Mutating a minibinder against a bacterial DUF2249 protein

The target is a bacterial DUF2249 domain-containing protein.

Target sequence: MEKSFIEMSSDKKYKELFIDVSDYEQPEPFEKVIQLLFKMNRGEYIRMHHRKKPLPLIQFIQENGFDCIVHQGSEIPWEIIIWHKTDLEVEQYCLTQFPA

Starting minibinder: QLSREEAERLLRQMRMVASIGKSIKRMGEELAAAEAPPPPPPPPPPEEEEDVRLIVRALIRIVRRQRRAIARRLRSQ

Co-folded model of the target and the binder:
Amino acid sequence: MEKSFIEMSSDKKYKELFIDVSDYEQPEPFEKVIQLLFKMNRGEYIRMHHRKKPLPLIQFIQENGFDCIVHQGSEIPWEIIIWHKTDLEVEQYCLTQFPA
Amino acid sequence: QLSREEAERLLRQMRMVASIGKSIKRMGEELAAAEAPPPPPPPPPPEEEEDVRLIVRALIRIVRRQRRAIARRLRSQ
């Protein structure tokens, strides 16, 4: 295992899975995020844009082995960052990049 | 035949399917409480109740689909 290959993602150490569900009606925002949650590997996180604060989703995420950061923005109403609760490196990265 | 990473992802997915079952039960209990006769708590806004109902149905479909996908991968080993 070569260190240079591990660091060849230096412009992006962790993979962001971006999704914008602002224009969808339930249950589509929920379905799309869940599909990403099933696919998400260690070293990845989701950055989601949503028109409303997604309270059922936030509770679902925290119950099912994930953690999240929820931001209210000026141009986008809500941004949610989601990662595997046990992925401590991604957690530290997300908390640094997306401070509450 | 499975790489370590694939095996770990599959195990996480299996655990997630099981955990979603608990979420479906909790959401169903919340819906039942919202429809119960007196003395109920204040009813939730109708829009939020319908969203939860739609979400529960979607979760059931997702769980069924994911269970079949996992079973297919295990049979193909």

All structures and binding effects described here come from prediction, and none from experiment.

The first variant puts leucine in place of the binder's Arg9, serine in place of Ile20 and tyrosine in place of Arg26, all in the first helix. The starting design, our initial baseline, has no reliable binding pose, so these residues have no known partners. The variant ranks worse. It has no reliable pose either, so contacts cannot explain the drop.

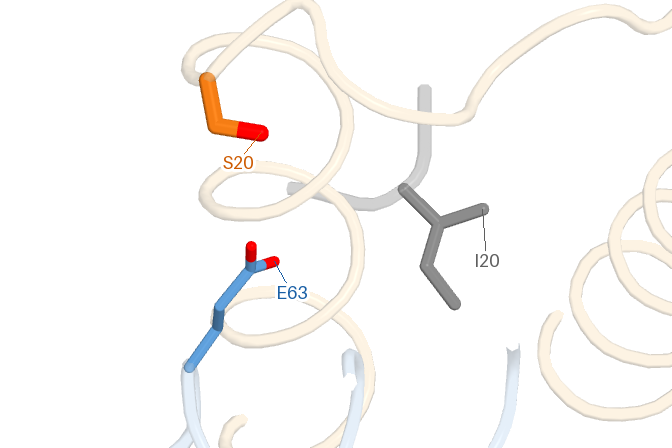
Serine in place of binder Ile20 near target Glu63, with the old binder laid onto the new pose, the old side chain gray, the new one orange and the target blue. The close-ups each come from a single predicted structure, whose polar contacts are dashed; the text follows the consensus of the predictions, so the two can differ.

Next come leucine in place of the binder's Gln13, in the first helix, and alanine in place of Ile62, in the second. Neither original residue has an established contact. This pair underperforms in silico. The docking remains uncertain, and the two effects cannot be separated.

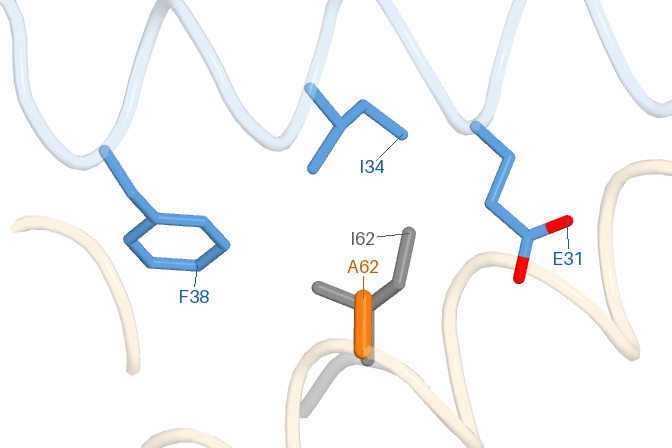
Alanine in place of binder Ile62, with target Glu31, Ile34 and Phe38.

Another variant has lysine in place of the binder's Val17 and asparagine in place of Arg65, one in each helix and again without known partners. It ranks worse than the baseline. Putting a charge where a small hydrophobic residue sat could be costly, but without a trustworthy pose that is only a guess.

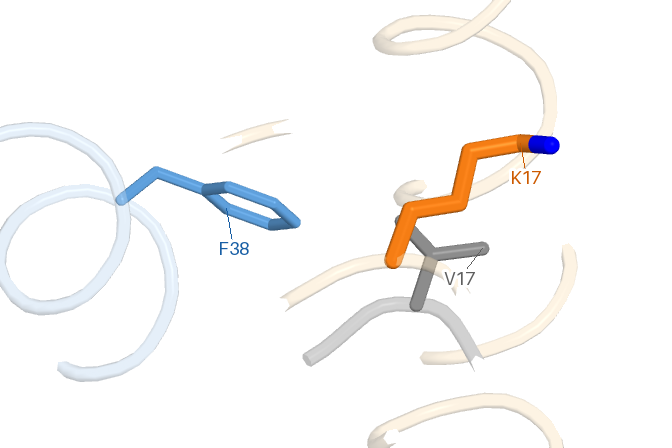
Lysine in place of binder Val17, with target Phe38.

Serine in place of the binder's Gln13 shortens a polar side chain that has no assigned contact. The ranking is essentially unchanged. The model still cannot place the binder with confidence, so the starting design stays as the baseline.

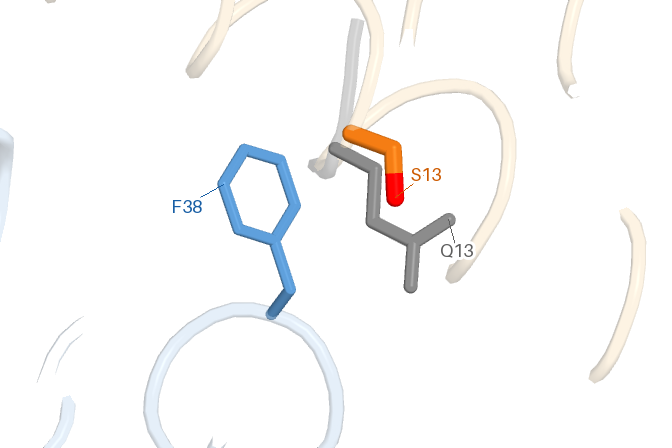
Serine in place of binder Gln13, with target Phe38.

The next variant combines lysine in place of the binder's Arg9 and leucine in place of Met16, in the first helix, with histidine in place of Ile55, in the second. The old residues have no defined partners. It ranks better, and all three mutations enter the baseline.

A credible pose now emerges. Binder Lys9 lies against target Lys39 and Asn41, hydrogen bonding to Asn41 and to the backbone of Lys39. Binder Leu16 nestles against target Phe38, Asn64 and Phe66, while binder His55 rests on target Phe30 and Pro56 and hydrogen bonds to target Gln26. Leucine plausibly suits its aromatic neighbors, and histidine offers both a flat ring and polar atoms, but no one mutation can be given the credit.

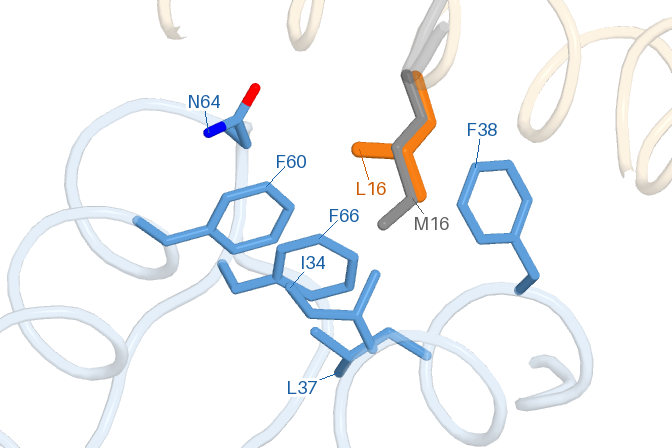
Leucine in place of binder Met16, with target Ile34, Leu37, Phe38, Phe60, Asn64 and Phe66.

Now take threonine in place of the binder's Ser23 and serine in place of Ala58. Ser23 hydrogen bonds to target Glu63 and Asn64, and Ala58 sits against target Pro27 and Phe30. The pair outperforms the baseline in silico and is carried forward.

Thr23 keeps those hydrogen bonds, while Ser58 only grazes target Pro27, Phe30 and Glu31. Elsewhere, binder Glu8 gains a salt bridge to target Arg42, binder Arg12 meets target His84, and binder Leu16 reaches target Leu37. The benefit may therefore come from a small shift in how the binder sits.

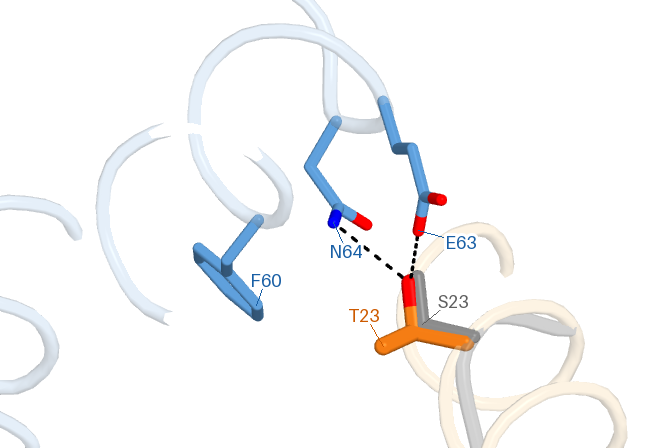
Threonine in place of binder Ser23, with target Phe60, Glu63 and Asn64.

Tryptophan in place of the binder's Gln13 is then paired with leucine in place of Arg26. Gln13 lies on target Phe38 and hydrogen bonds to its backbone. Arg26 leans on target Gln59 and Glu63, forming a salt bridge with the latter. The variant ranks far worse, and the pose is no longer reliable. Leucine cannot form a salt bridge, and tryptophan may be too bulky to take over from glutamine, so either could be responsible.

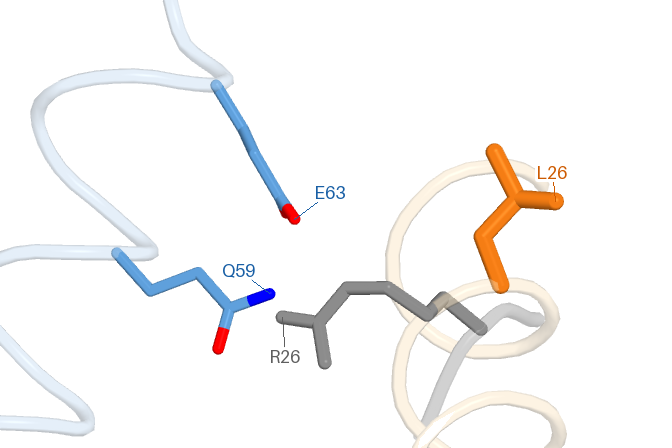
Leucine in place of binder Arg26, with target Gln59 and Glu63, the variant laid onto the earlier design's pose.

The following variant has glutamine in place of the binder's Ser19 and tryptophan in place of Arg26. Ser19 sits against target Asn64, hydrogen bonding to it and to the backbone of target Glu63, and Arg26 makes its salt bridge to Glu63. These mutations are predicted to destabilize the complex greatly. Again no dependable pose remains. The missing positive charge is a suspect, although glutamine may also be too long for the close contacts that serine makes.

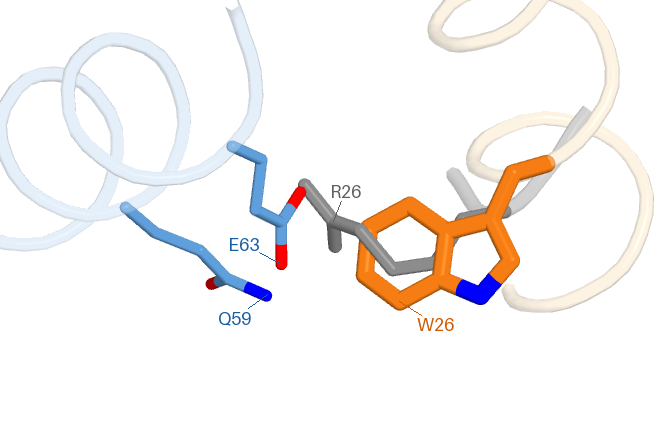
Tryptophan in place of binder Arg26, with target Gln59 and Glu63.

Arginine in place of the binder's Pro37 alters the proline-rich loop between the helices, at a position with no persistent target contact. It ranks better and joins the baseline. The arginine finds no lasting partner either, so contacts do not explain the gain. A change in loop flexibility or overall charge is possible.

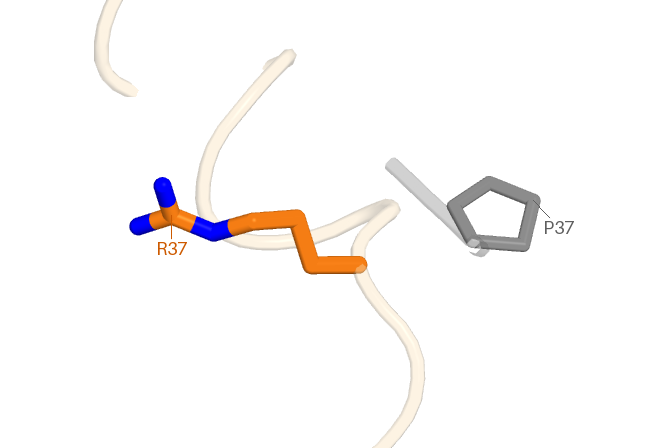
Arginine in place of binder Pro37, with no target residue close enough to draw.

Threonine in place of the binder's Arg26 comes next, together with leucine in place of His55. Arg26 pairs with target Glu63, while His55 touches target Pro27, Phe30 and Pro56 and hydrogen bonds to target Gln26. In silico, this variant underperforms by a wide margin.

Thr26 makes no steady contact, and Leu55 keeps only target Phe30 and Pro56. The second helix rearranges its contacts: binder Val52 meets target Pro56, binder Leu54 meets target Gln26, and binder Leu59 trades target Phe30 for Ile34. In the first helix, Leu16 loses touch with target Asn64, and Thr23 loses its hydrogen bond to target Glu63. Every variant lacking Arg26 has ranked worse, which suggests its salt bridge matters, though each carries other mutations too.

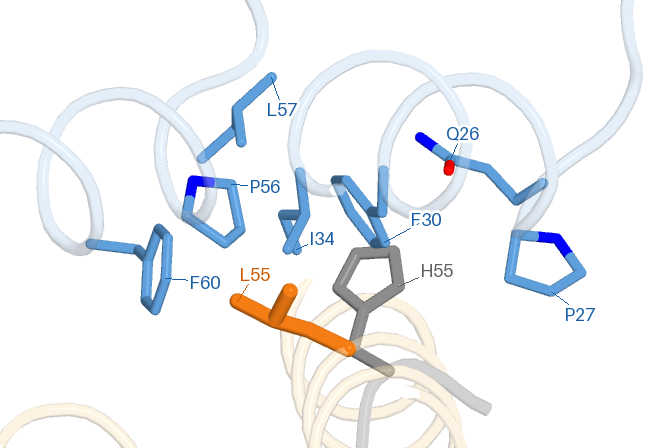
Leucine in place of binder His55, with target Gln26, Pro27, Phe30, Ile34, Pro56, Leu57 and Phe60.

Glycine in place of the binder's Pro39 swaps the most constrained residue for the most flexible, at a loop position that makes no steady contact. It ranks far better and becomes part of the baseline. Gly39 does not engage the target, and binder His55 even loses its hydrogen bond to target Gln26, so that bond appears dispensable. The contacts leave the gain unexplained, but a looser loop might help the helices settle.

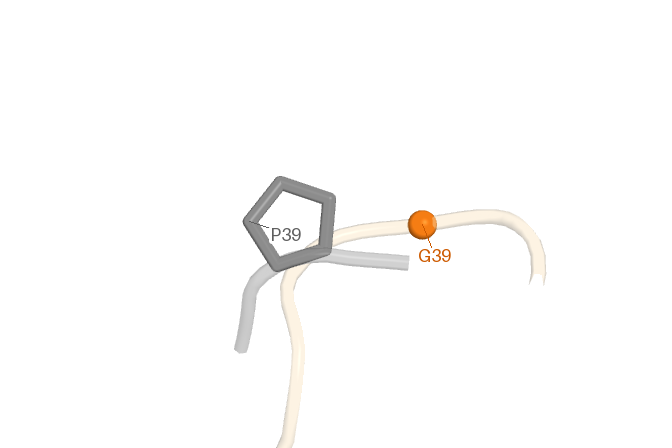
Glycine in place of binder Pro39, with the old binder laid onto the new pose and no target residue close enough to draw.

One position back is arginine in place of the binder's Pro38, another loop residue without a regular target partner. This mutation ranks far worse. Arg38 gains no stable contact, and binder Ser58 loses a hydrogen bond it has been making to target Glu31. That hardly accounts for so large a drop, so this proline may help shape the loop.

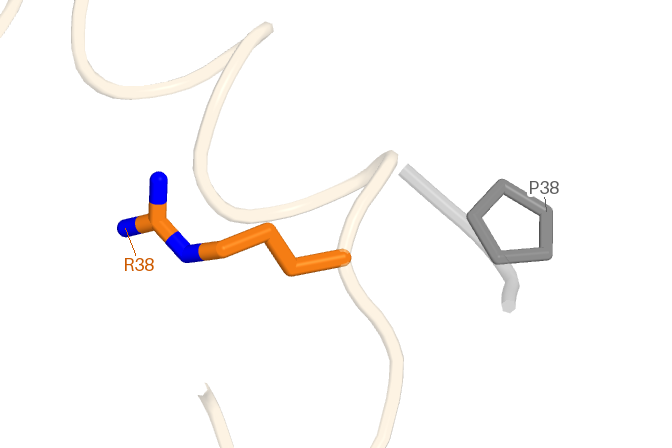
Arginine in place of binder Pro38, with the old binder laid onto the new pose and no target residue close enough to draw.

Lysine in place of the binder's Ala69 adds a charge to the second helix, where alanine has no consistent contact with the target. The variant ranks about level with the baseline and is not kept. Lysine also stays clear of the target, which probably explains the indifference.

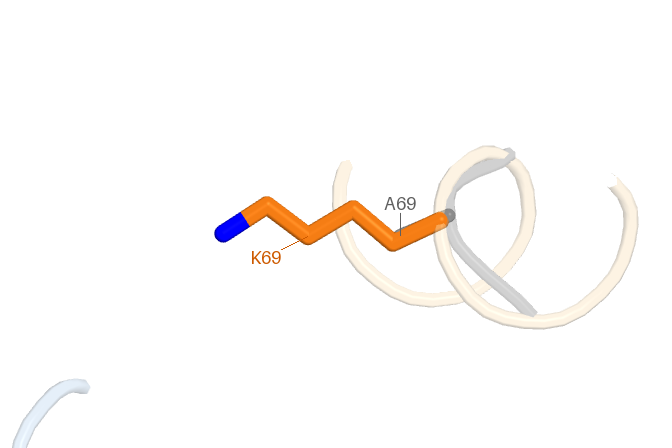
Lysine in place of binder Ala69, with no target residue close enough to draw.

Leucine in place of the binder's Asp51 removes a charge early in the second helix, where aspartate just brushes target Gln26. There is no appreciable change in rank, and the baseline stands. Leu51 rests more fully on Gln26, but a hydrophobic contact with a polar loop residue seems to be worth little.

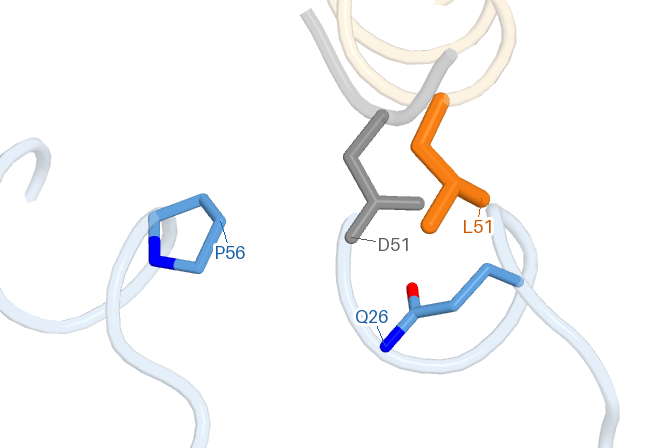
Leucine in place of binder Asp51, with target Gln26 and Pro56.

Phenylalanine in place of the binder's Asp51 brings an aromatic ring to that same light contact with target Gln26. This one underperforms in silico. Phe51 lies on target Pro56, binder His55 loses its own contact with that proline, and binder Thr23 picks up target Phe60. Since leucine is tolerated here, the likelier problem is the larger ring competing with His55, rather than the loss of charge.

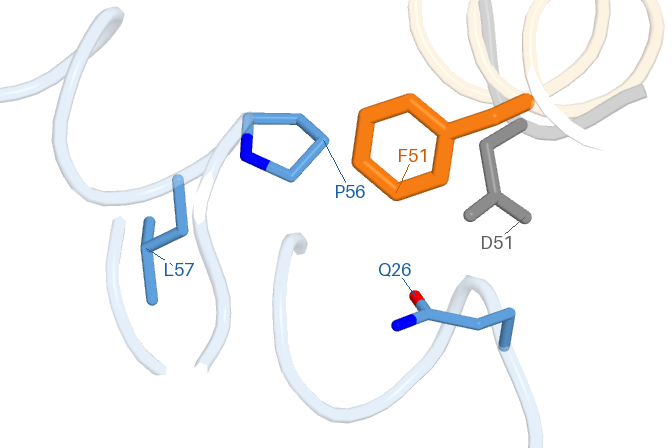
Phenylalanine in place of binder Asp51, with target Gln26, Pro56 and Leu57.

Glutamate in place of the binder's Pro45, in the loop, is combined with leucine in place of Asp51 and lysine in place of Ala69. Of the old residues, only Asp51 reaches the target, skimming Gln26. The combination ranks much the same as the baseline and is not adopted. Leu51 again rests on Gln26, while Glu45 and Lys69 find no steady partners, consistent with three tolerant positions.

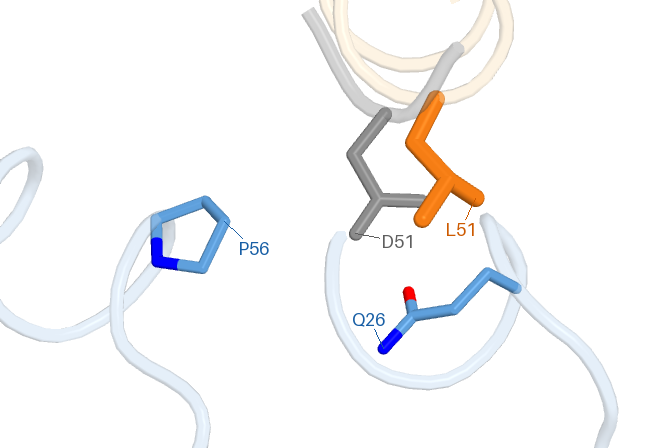
Leucine in place of binder Asp51 in the triple variant, with target Gln26 and Pro56.

The best design overall is the variant that introduced Gly39, which also carries Lys9, Leu16, Thr23, Arg37, His55 and Ser58. It ranks far better than the start, and its interface is predicted with confidence.

Final sequence: QLSREEAEKLLRQMRLVASIGKTIKRMGEELAAAEARPGPPPPPPPEEEEDVRLHVRSLIRIVRRQRRAIARRLRSQ

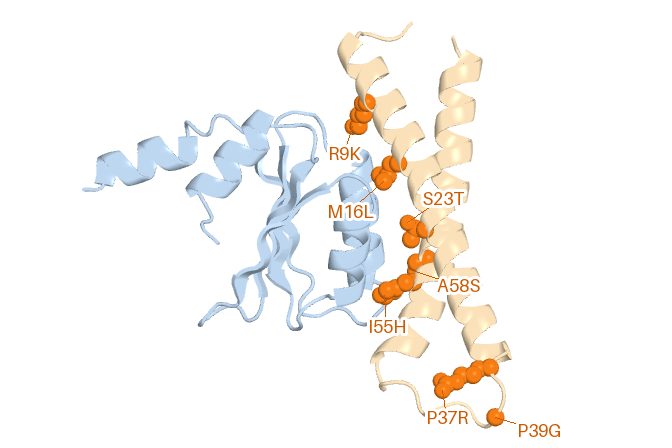
The final complex, with the target pale blue, the binder pale orange and the side chains that differ from the start as orange spheres.

For this target, the predictions favor hydrophobic coverage of a largely aromatic patch, with polar partners around it. Target Phe38 is central, meeting the binder's Gln13, Leu16, Val17, Ile20, Ile62 and Gln66. Binder Leu16 also covers target Phe66, binder Ile20 and Leu59 share target Phe60, and binder Ile62 reaches target Ile34. Aliphatic side chains suit this core, with the ring of binder His55 lying over target Pro27, Phe30 and Pro56.

Around the patch, the models favor small hydroxyl side chains at binder positions 19 and 23 for target Asn64, and at 58 for target Glu31. Binder Arg26 and Arg61 supply positive charge for target Glu63 and Glu31, respectively, and binder Glu8 pairs with target Arg42. Binder Lys9 and Gln13 hydrogen bond to the target's backbone, and binder Arg12 to target Thr86, although that arginine sits near the like charge of target Arg42. Most of these preferences are read from the modelled pose or from combined mutations.

The predictions argue against phenylalanine at binder position 51 and, less directly, against giving up Arg26 or crowding positions 13 and 19. In the binder's loop they favor arginine at 37, glycine at 39 and keeping proline at 38, even though none of these holds a steady contact with the target.